The target is a FliG C-terminal domain-containing protein from Marispirochaeta, named for a component of the flagellar motor switch. Its binding site is mostly helical and includes a short loop, with hydrophobic side chains lying among charged ones.

Target sequence: MTRKSPFPERELARLLMALPRIEIQNRLLKVSDRELALAMLNLDENERSGIYAAVSPEKIRRLREELSMLRRLRLHREDYLTALARVISVLEGRPYTEVLRSYIRPRGRRPG

The starting binder is a 112-residue nanobody: EVQLVESGGGLVQAGGSLRLSCVASGITVSTAKLAWYRQPPGNERDWVATILGGFTLYADSVKGRFTVSRDNAKNTLYLQMNSLEPEDTATYYCWDVDNKIWGQGTLVTVSS

The predicted pose of the binder on its target:
Amino acid sequence: MTRKSPFPERELARLLMALPRIEIQNRLLKVSDRELALAMLNLDENERSGIYAAVSPEKIRRLREELSMLRRLRLHREDYLTALARVISVLEGRPYTEVLRSYIRPRGRRPG
Amino acid sequence: EVQLVESGGGLVQAGGSLRLSCVASGITVSTAKLAWYRQPPGNERDWVATILGGFTLYADSVKGRFTVSRDNAKNTLYLQMNSLEPEDTATYYCWDVDNKIWGQGTLVTVSS
């Protein structure tokens, strides 16, 4: 992460407006459906629409399914913010940290 | 091959309204990722708004006053500008994000 914004949703929107569609598509291919859905959890519909316009119809279906499942979980705002920061980092052109996550202890079961 | 031609600029008093047009050729406006930018005199180009399908974003400085729309039959992008302020004085450009093509610009001058 270069610089943390107090409004990460605004930083996401800036990236979505500025990048060519093919670059958004290519960078988001690296992000799992679960992590992208978690990053979308508190986005408004317009922000979600910006992501949906950059991915395949099949991925949209899977993201909506993941969002439905995530809403049934007791997730903290920190889980959302962590996922959003990773998506922003990937859209900035940084490597997806999948290898680093394998090294770092799993965070996927934070108490709600 | 892709060409964007802006028009509709002019002199308007503060509080007034103006509609800019961007006629496109070589692309289909209904499916393109298009943006409005503006360059105030002596300054850099600033983002104004982006549209792609149902996805729309506006700069904070123009939210609620400016609206982007399209006329697919005329292959034209519009920027409706209401409640104009002297700070809106700029050359306004249409931008094709995916193809990286600028229009020639149209000058808007807002007098106090």
């Amino acid at each position: 992460m270069t610089r943390k914004s107090p409004f990460p949703e605004r930083e996401l929107a800036r990236l979505l407006m500025a990048l060519p569609r093919i670059e958004i598509q290519n960078r988001l291919l690296k992000v799992s459906d679960r992590e992208l859905a978690l990053a979308m959890l508190n986005l408004d519909e317009n922000e979600r629409s910006g992501i949906y316009a950059a991915v395949s119809p099949e991925k949209i279906r899977r993201l909506r399914e993941e969002l439905s499942m995530l809403r049934r979980l007791r997730l903290h705002r920190e889980d959302y913010l962590t996922a959003l920061a990773r998506v922003i980092s990937v859209l900035e052109g940084r490597p997806y940290t999948e290898v680093l996550r394998s090294y770092i202890r799993p965070r996927g079961r934070r108490p709600g | 091959e892709v060409q964007l031609v802006e028009s509709g600029g002019g002199l308007v008093q503060a509080g007034g309204s103006l509609r800019l047009s961007c006629v496109a050729s070589g692309i289909t406006v209904s499916t393109a990722k298009l943006a409005w930018y503006r360059q105030p005199p002596g300054n850099e180009r600033d983002w104004v708004a982006t549209i792609l399908g149902g996805f729309t974003l506006y700069a904070d400085s123009v939210k609620g006053r400016f609206t982007v729309s399209r006329d697919n039959a005329k292959n034209t992008l519009y920027l409706q500008m209401n409640s104009l302020e002297p700070e809106d004085t700029a050359t306004y450009y249409c931008w094709d994000v995916d193809n990286k093509i600028w229009g020639q610009g149209t000058l808007v001058t807002v007098s106090s």

None of the binders described here has been made or tested, so all structures and binding effects are predictions.

In the starting model, the binder's CDR2 lies against target Ala13, Leu16 and Met17 and the helix from Asn46 to Ala53. CDR1 and CDR3 meet the target between Leu16 and Arg21, while the framework reaches Arg10 and Met17. Each step makes one mutation in the current lead, the best design so far, and only an improvement is carried forward.

The first step is G54R, in CDR2, and this variant's engagement with the target likely intensifies. Binder Gly54 only grazes target Asn46 and Ser49, and the arginine makes no lasting contact with the target, so the contacts do not explain the gain. G54R becomes part of the current lead.

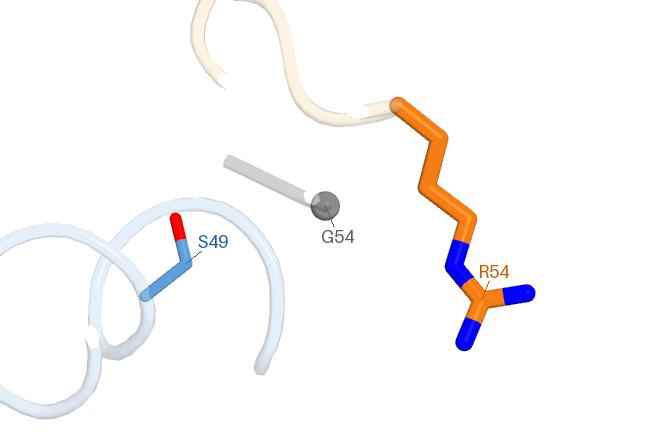
G54R beside target Ser49, with the old residue in gray, the new one in orange and the target in blue. In every panel, a dashed line is a polar contact in that particular model; a bond that most other predictions lack is treated as absent in the text.

F55L, placed in the current lead, is predicted to shift binding very unfavorably. Leucine rests against target Asn46 and Ser49 as the CDR2 phenylalanine does, but binder Leu57 loses touch with target Ala13. The larger aromatic ring may help seat the surrounding loop. Phe55 stays.

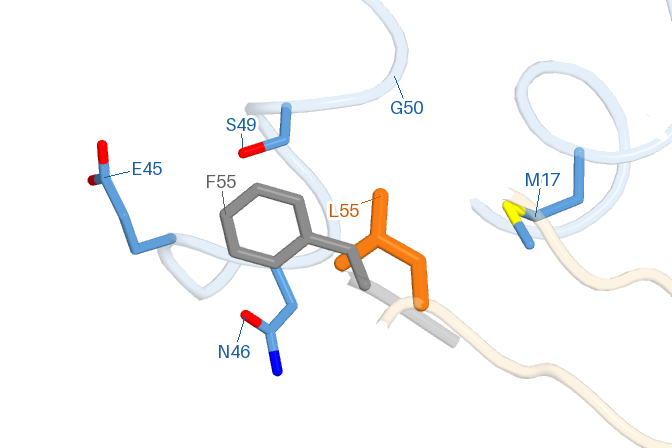
F55L with target Met17, Asn46, Ser49 and Gly50.

The predicted effect of L52Y, also in CDR2, is that binding gets much weaker. Binder Leu52 lies against target Arg21 and Ala53. Tyrosine keeps both contacts and adds a hydrogen bond to Arg21, which leaves the loss unexplained. An extra hydrogen bond in a model does not guarantee a better design, and the leucine is retained.

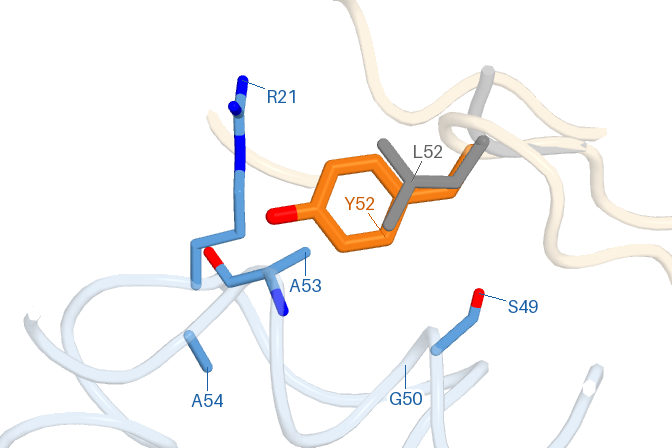
L52Y with target Arg21, Ser49 and Ala53.

With V97I, in CDR3, engagement with the target likely fades sharply. Binder Val97 sits against the target's loop residues Leu19 and Pro20, whereas the isoleucine variant cannot be placed reliably on the target. Isoleucine is only one carbon larger, which suggests a close fit with little room to spare.

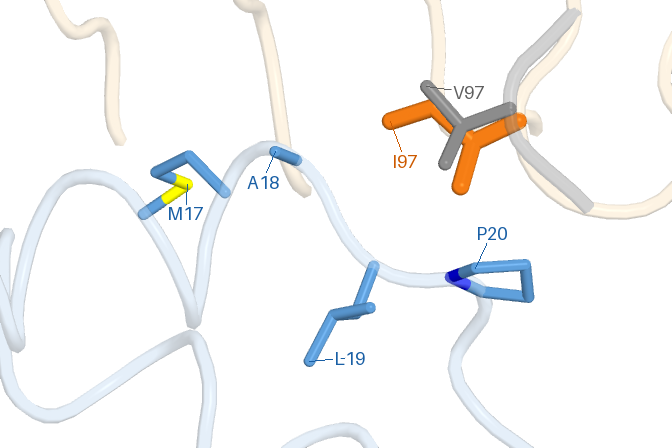
V97I laid onto the lead's pose, near target Leu19 and Pro20.

Introducing K33Y into CDR1 is expected to move binding far in the unfavorable direction. Binder Lys33 hydrogen-bonds to the backbone of target Leu16 and Leu19 and lies along Met17 and Arg21. No dependable binding arrangement emerges with tyrosine. A lysine's flexible chain and charged tip suit backbone carbonyl oxygens, and a rigid phenol probably cannot reach them in the same way.

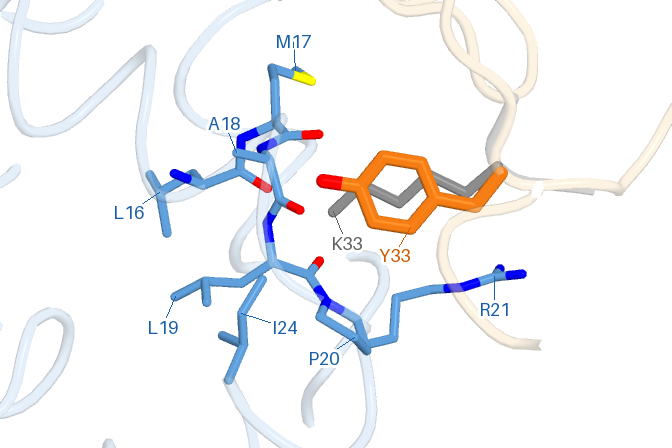
K33Y overlaid on the lead's pose, with target Leu16, Met17, Leu19 and Arg21.

The computed result of T50V, in CDR2, is that binding gets far weaker. Binder Thr50 touches target Met17 and hydrogen-bonds to its backbone, while the variant's position on the target is uncertain. Valine has nearly the shape of threonine, with a methyl replacing the hydroxyl, so the comparison points to a role for that polar group.

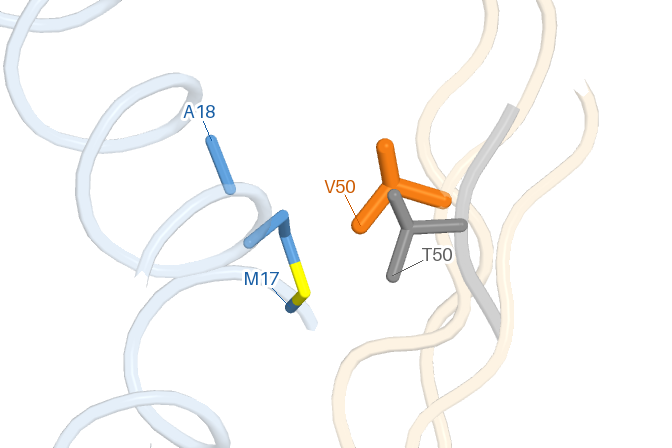
T50V laid onto the lead's pose, beside target Met17 and Ala18.

The T50L variant's engagement likely drops steeply. Leucine offers more hydrophobic surface, which might seem to suit target Met17, yet no convincing complex forms in the model. It lacks the hydroxyl too, and its bulk may be a further burden.

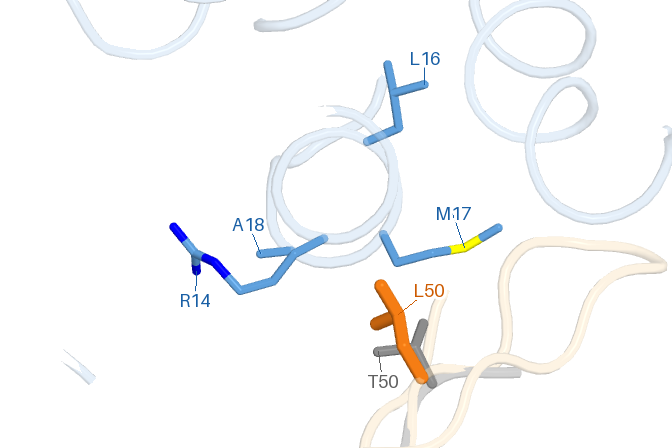
T50L overlaid on the lead's pose, with target Arg14, Met17 and Ala18.

T31E, placed in the current lead's CDR1, shifts predicted binding unfavorably. The hydrogen bond to target Arg21 survives, since it comes from the binder's backbone, but binder Val97 loses contact with target Leu19. Glutamate gains no salt bridge, so it may add a charge without a compensating partner. Thr31 stays.

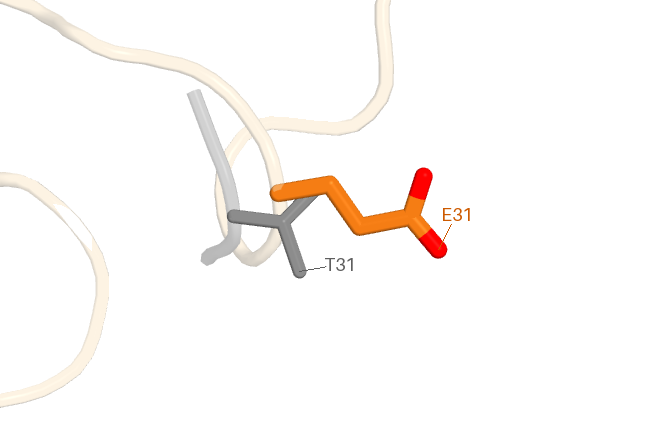
T31E, with no target residue close enough to be drawn.

The expected effect of L52E is that binding gets much weaker. Leucine's contacts with target Arg21 and Ala53 give way to a complex too uncertain to interpret. Although a nearby arginine can make an acid look attractive, this position seems to prefer nonpolar contact, perhaps because a partly buried carboxylate gives up too much of its surrounding water.

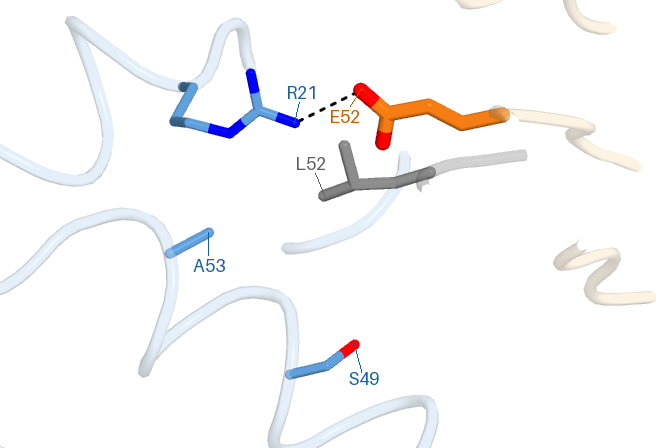
L52E with target Arg21, Ser49 and Ala53.

With D98G, in CDR3, the nanobody's hold on the target likely weakens greatly. Binder Asp98 forms a salt bridge with target Arg21, rests against it and hydrogen-bonds to its backbone. The glycine variant has no well-defined bound position. Removing the side chain presumably forfeits these interactions and may also loosen the loop.

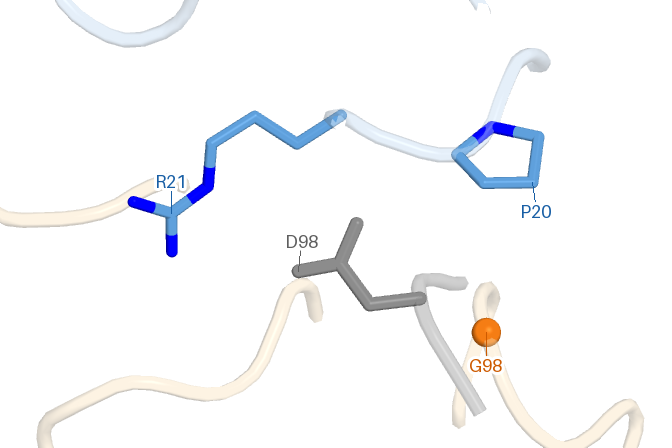
D98G with target Pro20 and Arg21.

Putting T50I into the current lead is predicted to set binding back severely. Isoleucine keeps threonine's branching near the backbone, but its side chain cannot hydrogen-bond to target Met17, and the variant finds no reliable placement. Branching alone appears insufficient here.

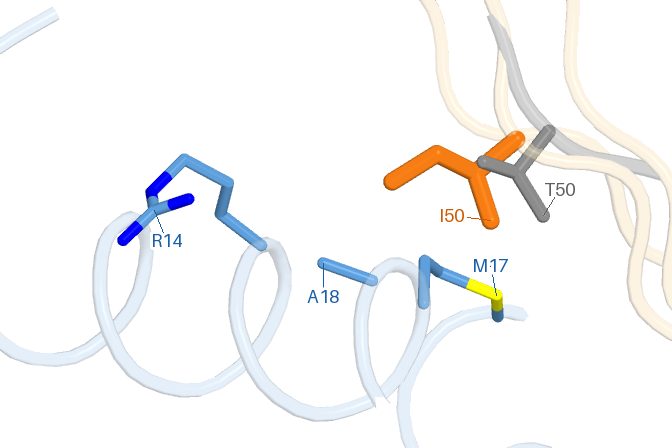
T50I laid onto the lead's pose, near target Arg14, Met17 and Ala18.

The modelled effect of L52T is that binding gets weaker. Threonine touches target Met17 instead of Arg21 and Ala53, and binder Leu57 comes away from target Ala13. A shorter, more polar side chain probably fills this space less well than leucine.

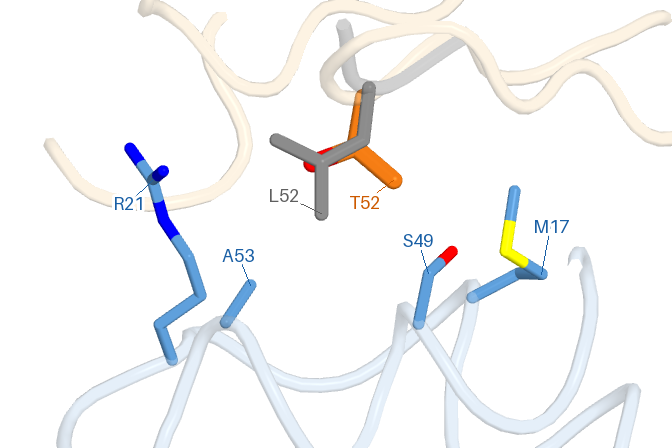
L52T with target Met17, Arg21, Ser49 and Ala53.

The V97L variant's engagement likely falls off sharply. Valine fits against target Leu19 and Pro20, but leucine yields no trustworthy model of the complex. Both larger aliphatic residues now fare badly despite their different branching, which suggests that size is the constraint.

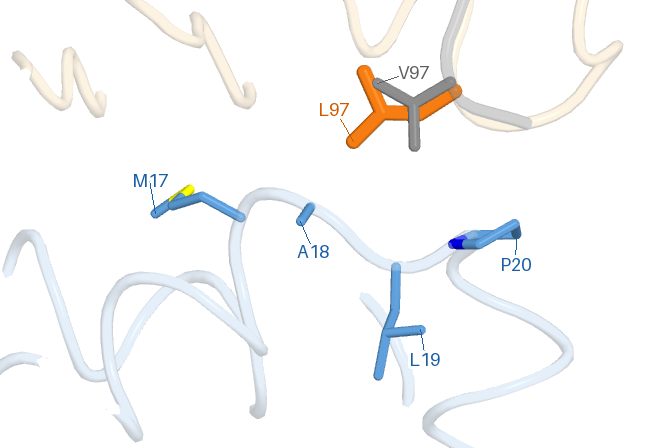
V97L overlaid on the lead's pose, beside target Leu19 and Pro20.

K100W, introduced into CDR3, shifts computed binding strongly for the worse. In the current lead, binder Lys100 forms a salt bridge with target Glu23. With tryptophan, the binding arrangement is unresolved. Trading a complementary charge for a bulky neutral ring plausibly accounts for the loss.

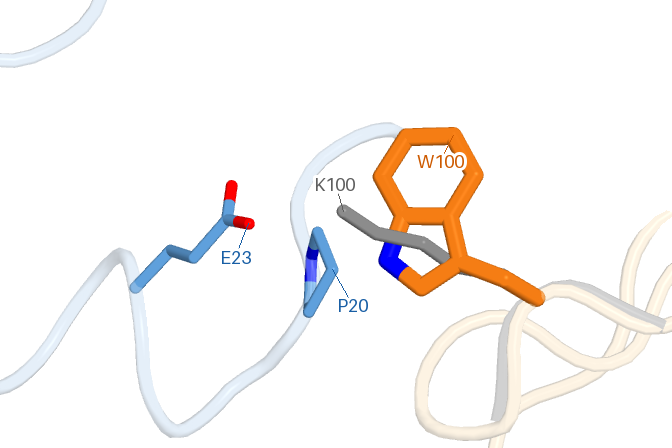
K100W laid onto the lead's pose, with target Pro20 and Glu23.

The predicted result of K33L is that binding gets far weaker. Leucine could mimic some of lysine's hydrocarbon contact with target Met17, but its side chain offers no hydrogen bonds to the backbone of Leu16 and Leu19. The variant cannot be positioned with confidence, consistent with a need for the amino group.

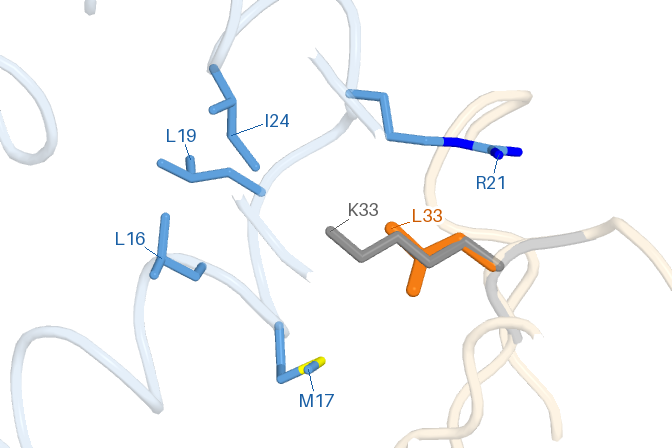
K33L overlaid on the lead's pose, with target Leu16, Met17 and Leu19.

With K33F, engagement likely diminishes greatly. Phenylalanine also lacks a donor for the target's backbone oxygens, and no credible complex emerges. Together, the tyrosine, leucine and phenylalanine results suggest that hydrophobic bulk cannot replace the reach and polar tip of binder Lys33. The current lead still carries only G54R.

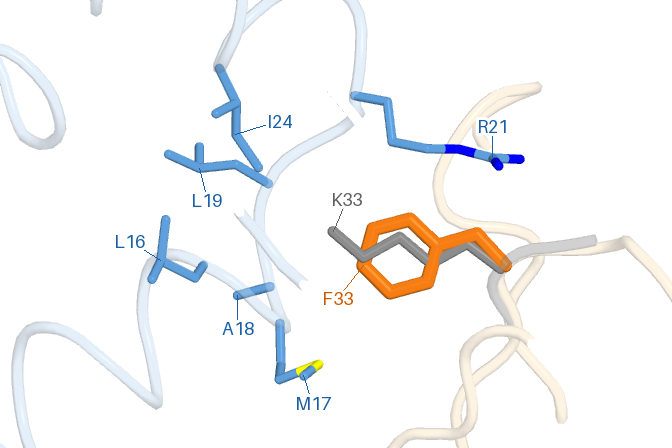
K33F laid onto the lead's pose, with target Leu16, Leu19, Arg21 and Ile24.

F55W, placed in the current lead, is predicted to shift binding very favorably. Binder Phe55 touches target Asn46 and Ser49, whereas tryptophan spans Ala13, Leu16 and Met17 on one helix and Asn46, Glu47 and Gly50 on another. Its broad indole ring probably fills the space between them more completely, with the small alanine and glycine allowing a close approach.

The neighboring contacts change as well. Binder Trp47 now meets target Arg14, binder Leu52 moves from target Arg21 and Ala53 to Met17, and the backbone of binder Thr56 gives up its hydrogen bond to target Asn46. The new packing appears to outweigh those losses, and G54R+F55W becomes the current lead.

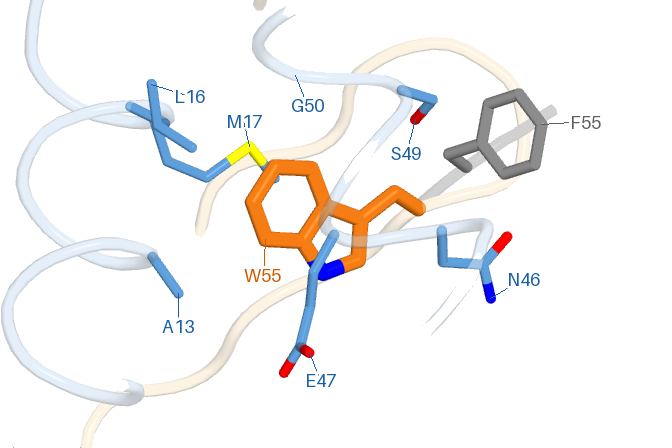
F55W with target Ala13, Leu16, Met17, Asn46, Glu47 and Gly50.

The expected effect of L52G in this new lead is that binding gets much weaker. Glycine removes the side chain that now leans on target Met17, and the variant's placement becomes uncertain. Even alongside Trp55, the binder seems to need Leu52, whether for packing or for keeping CDR2 in shape.

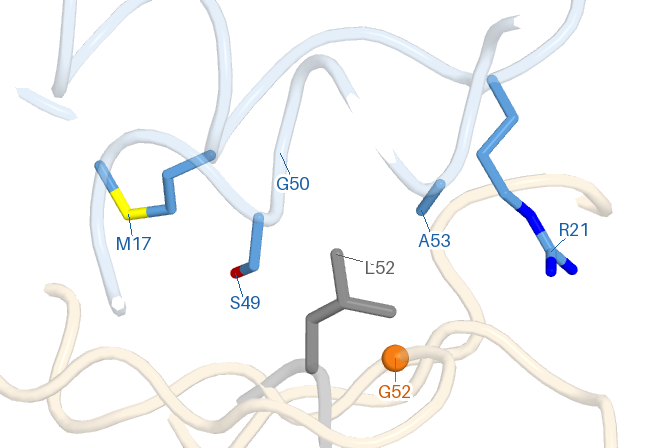
L52G with target Met17, Arg21, Ser49 and Ala53.

The T50W variant's engagement with the target likely fades. In this lead, binder Thr50 contacts target Met17 without the earlier hydrogen bond, and tryptophan extends over Arg14, Met17 and Ala18. The wider contact does not explain the decline, though a preference for a small polar residue would fit every replacement tried here. Thr50 stays.

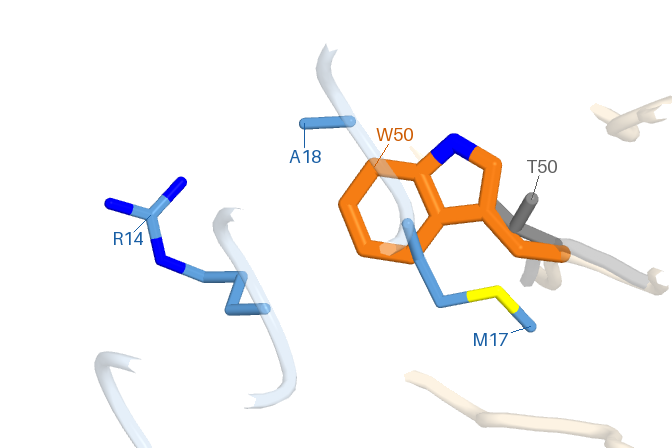
T50W with target Arg14, Met17 and Ala18.

The best design overall is G54R+F55W, which has a confidently modelled interface and is predicted to bind far better than the starting nanobody.

Its sequence is: EVQLVESGGGLVQAGGSLRLSCVASGITVSTAKLAWYRQPPGNERDWVATILGRWTLYADSVKGRFTVSRDNAKNTLYLQMNSLEPEDTATYYCWDVDNKIWGQGTLVTVSS

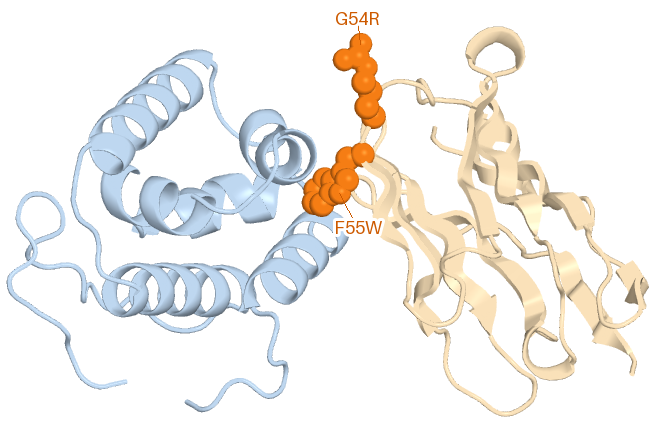
The final complex, with the target in pale blue, the binder in pale orange and the G54R+F55W side chains as orange spheres.

For this target, the predictions favor a binder that combines hydrophobic packing around target Met17 with well-placed polar contacts in and around the adjoining loop. In the binder's CDR2, that means a large aromatic residue at position 55, with tryptophan the best of those tried, a medium-sized nonpolar leucine at 52 and a small polar threonine at 50. Arginine is preferred to glycine at 54, for reasons the contacts do not reveal. Binder Trp47 and Leu57 add to the modelled packing, although neither is varied.

Elsewhere, the predictions favor keeping binder Lys33 for the backbone of target Leu16 and Leu19, and the compact binder Val97 against target Leu19 and Pro20. They also favor complementary charges, with binder Asp98 facing target Arg21 and binder Lys100 facing target Glu23. They disfavor hydrophobic replacements at binder positions 33, 50 and 100, extra bulk at 97, a smaller side chain at 55, glutamate at 31 or 52, tyrosine or threonine at 52, and glycine at 52 or 98.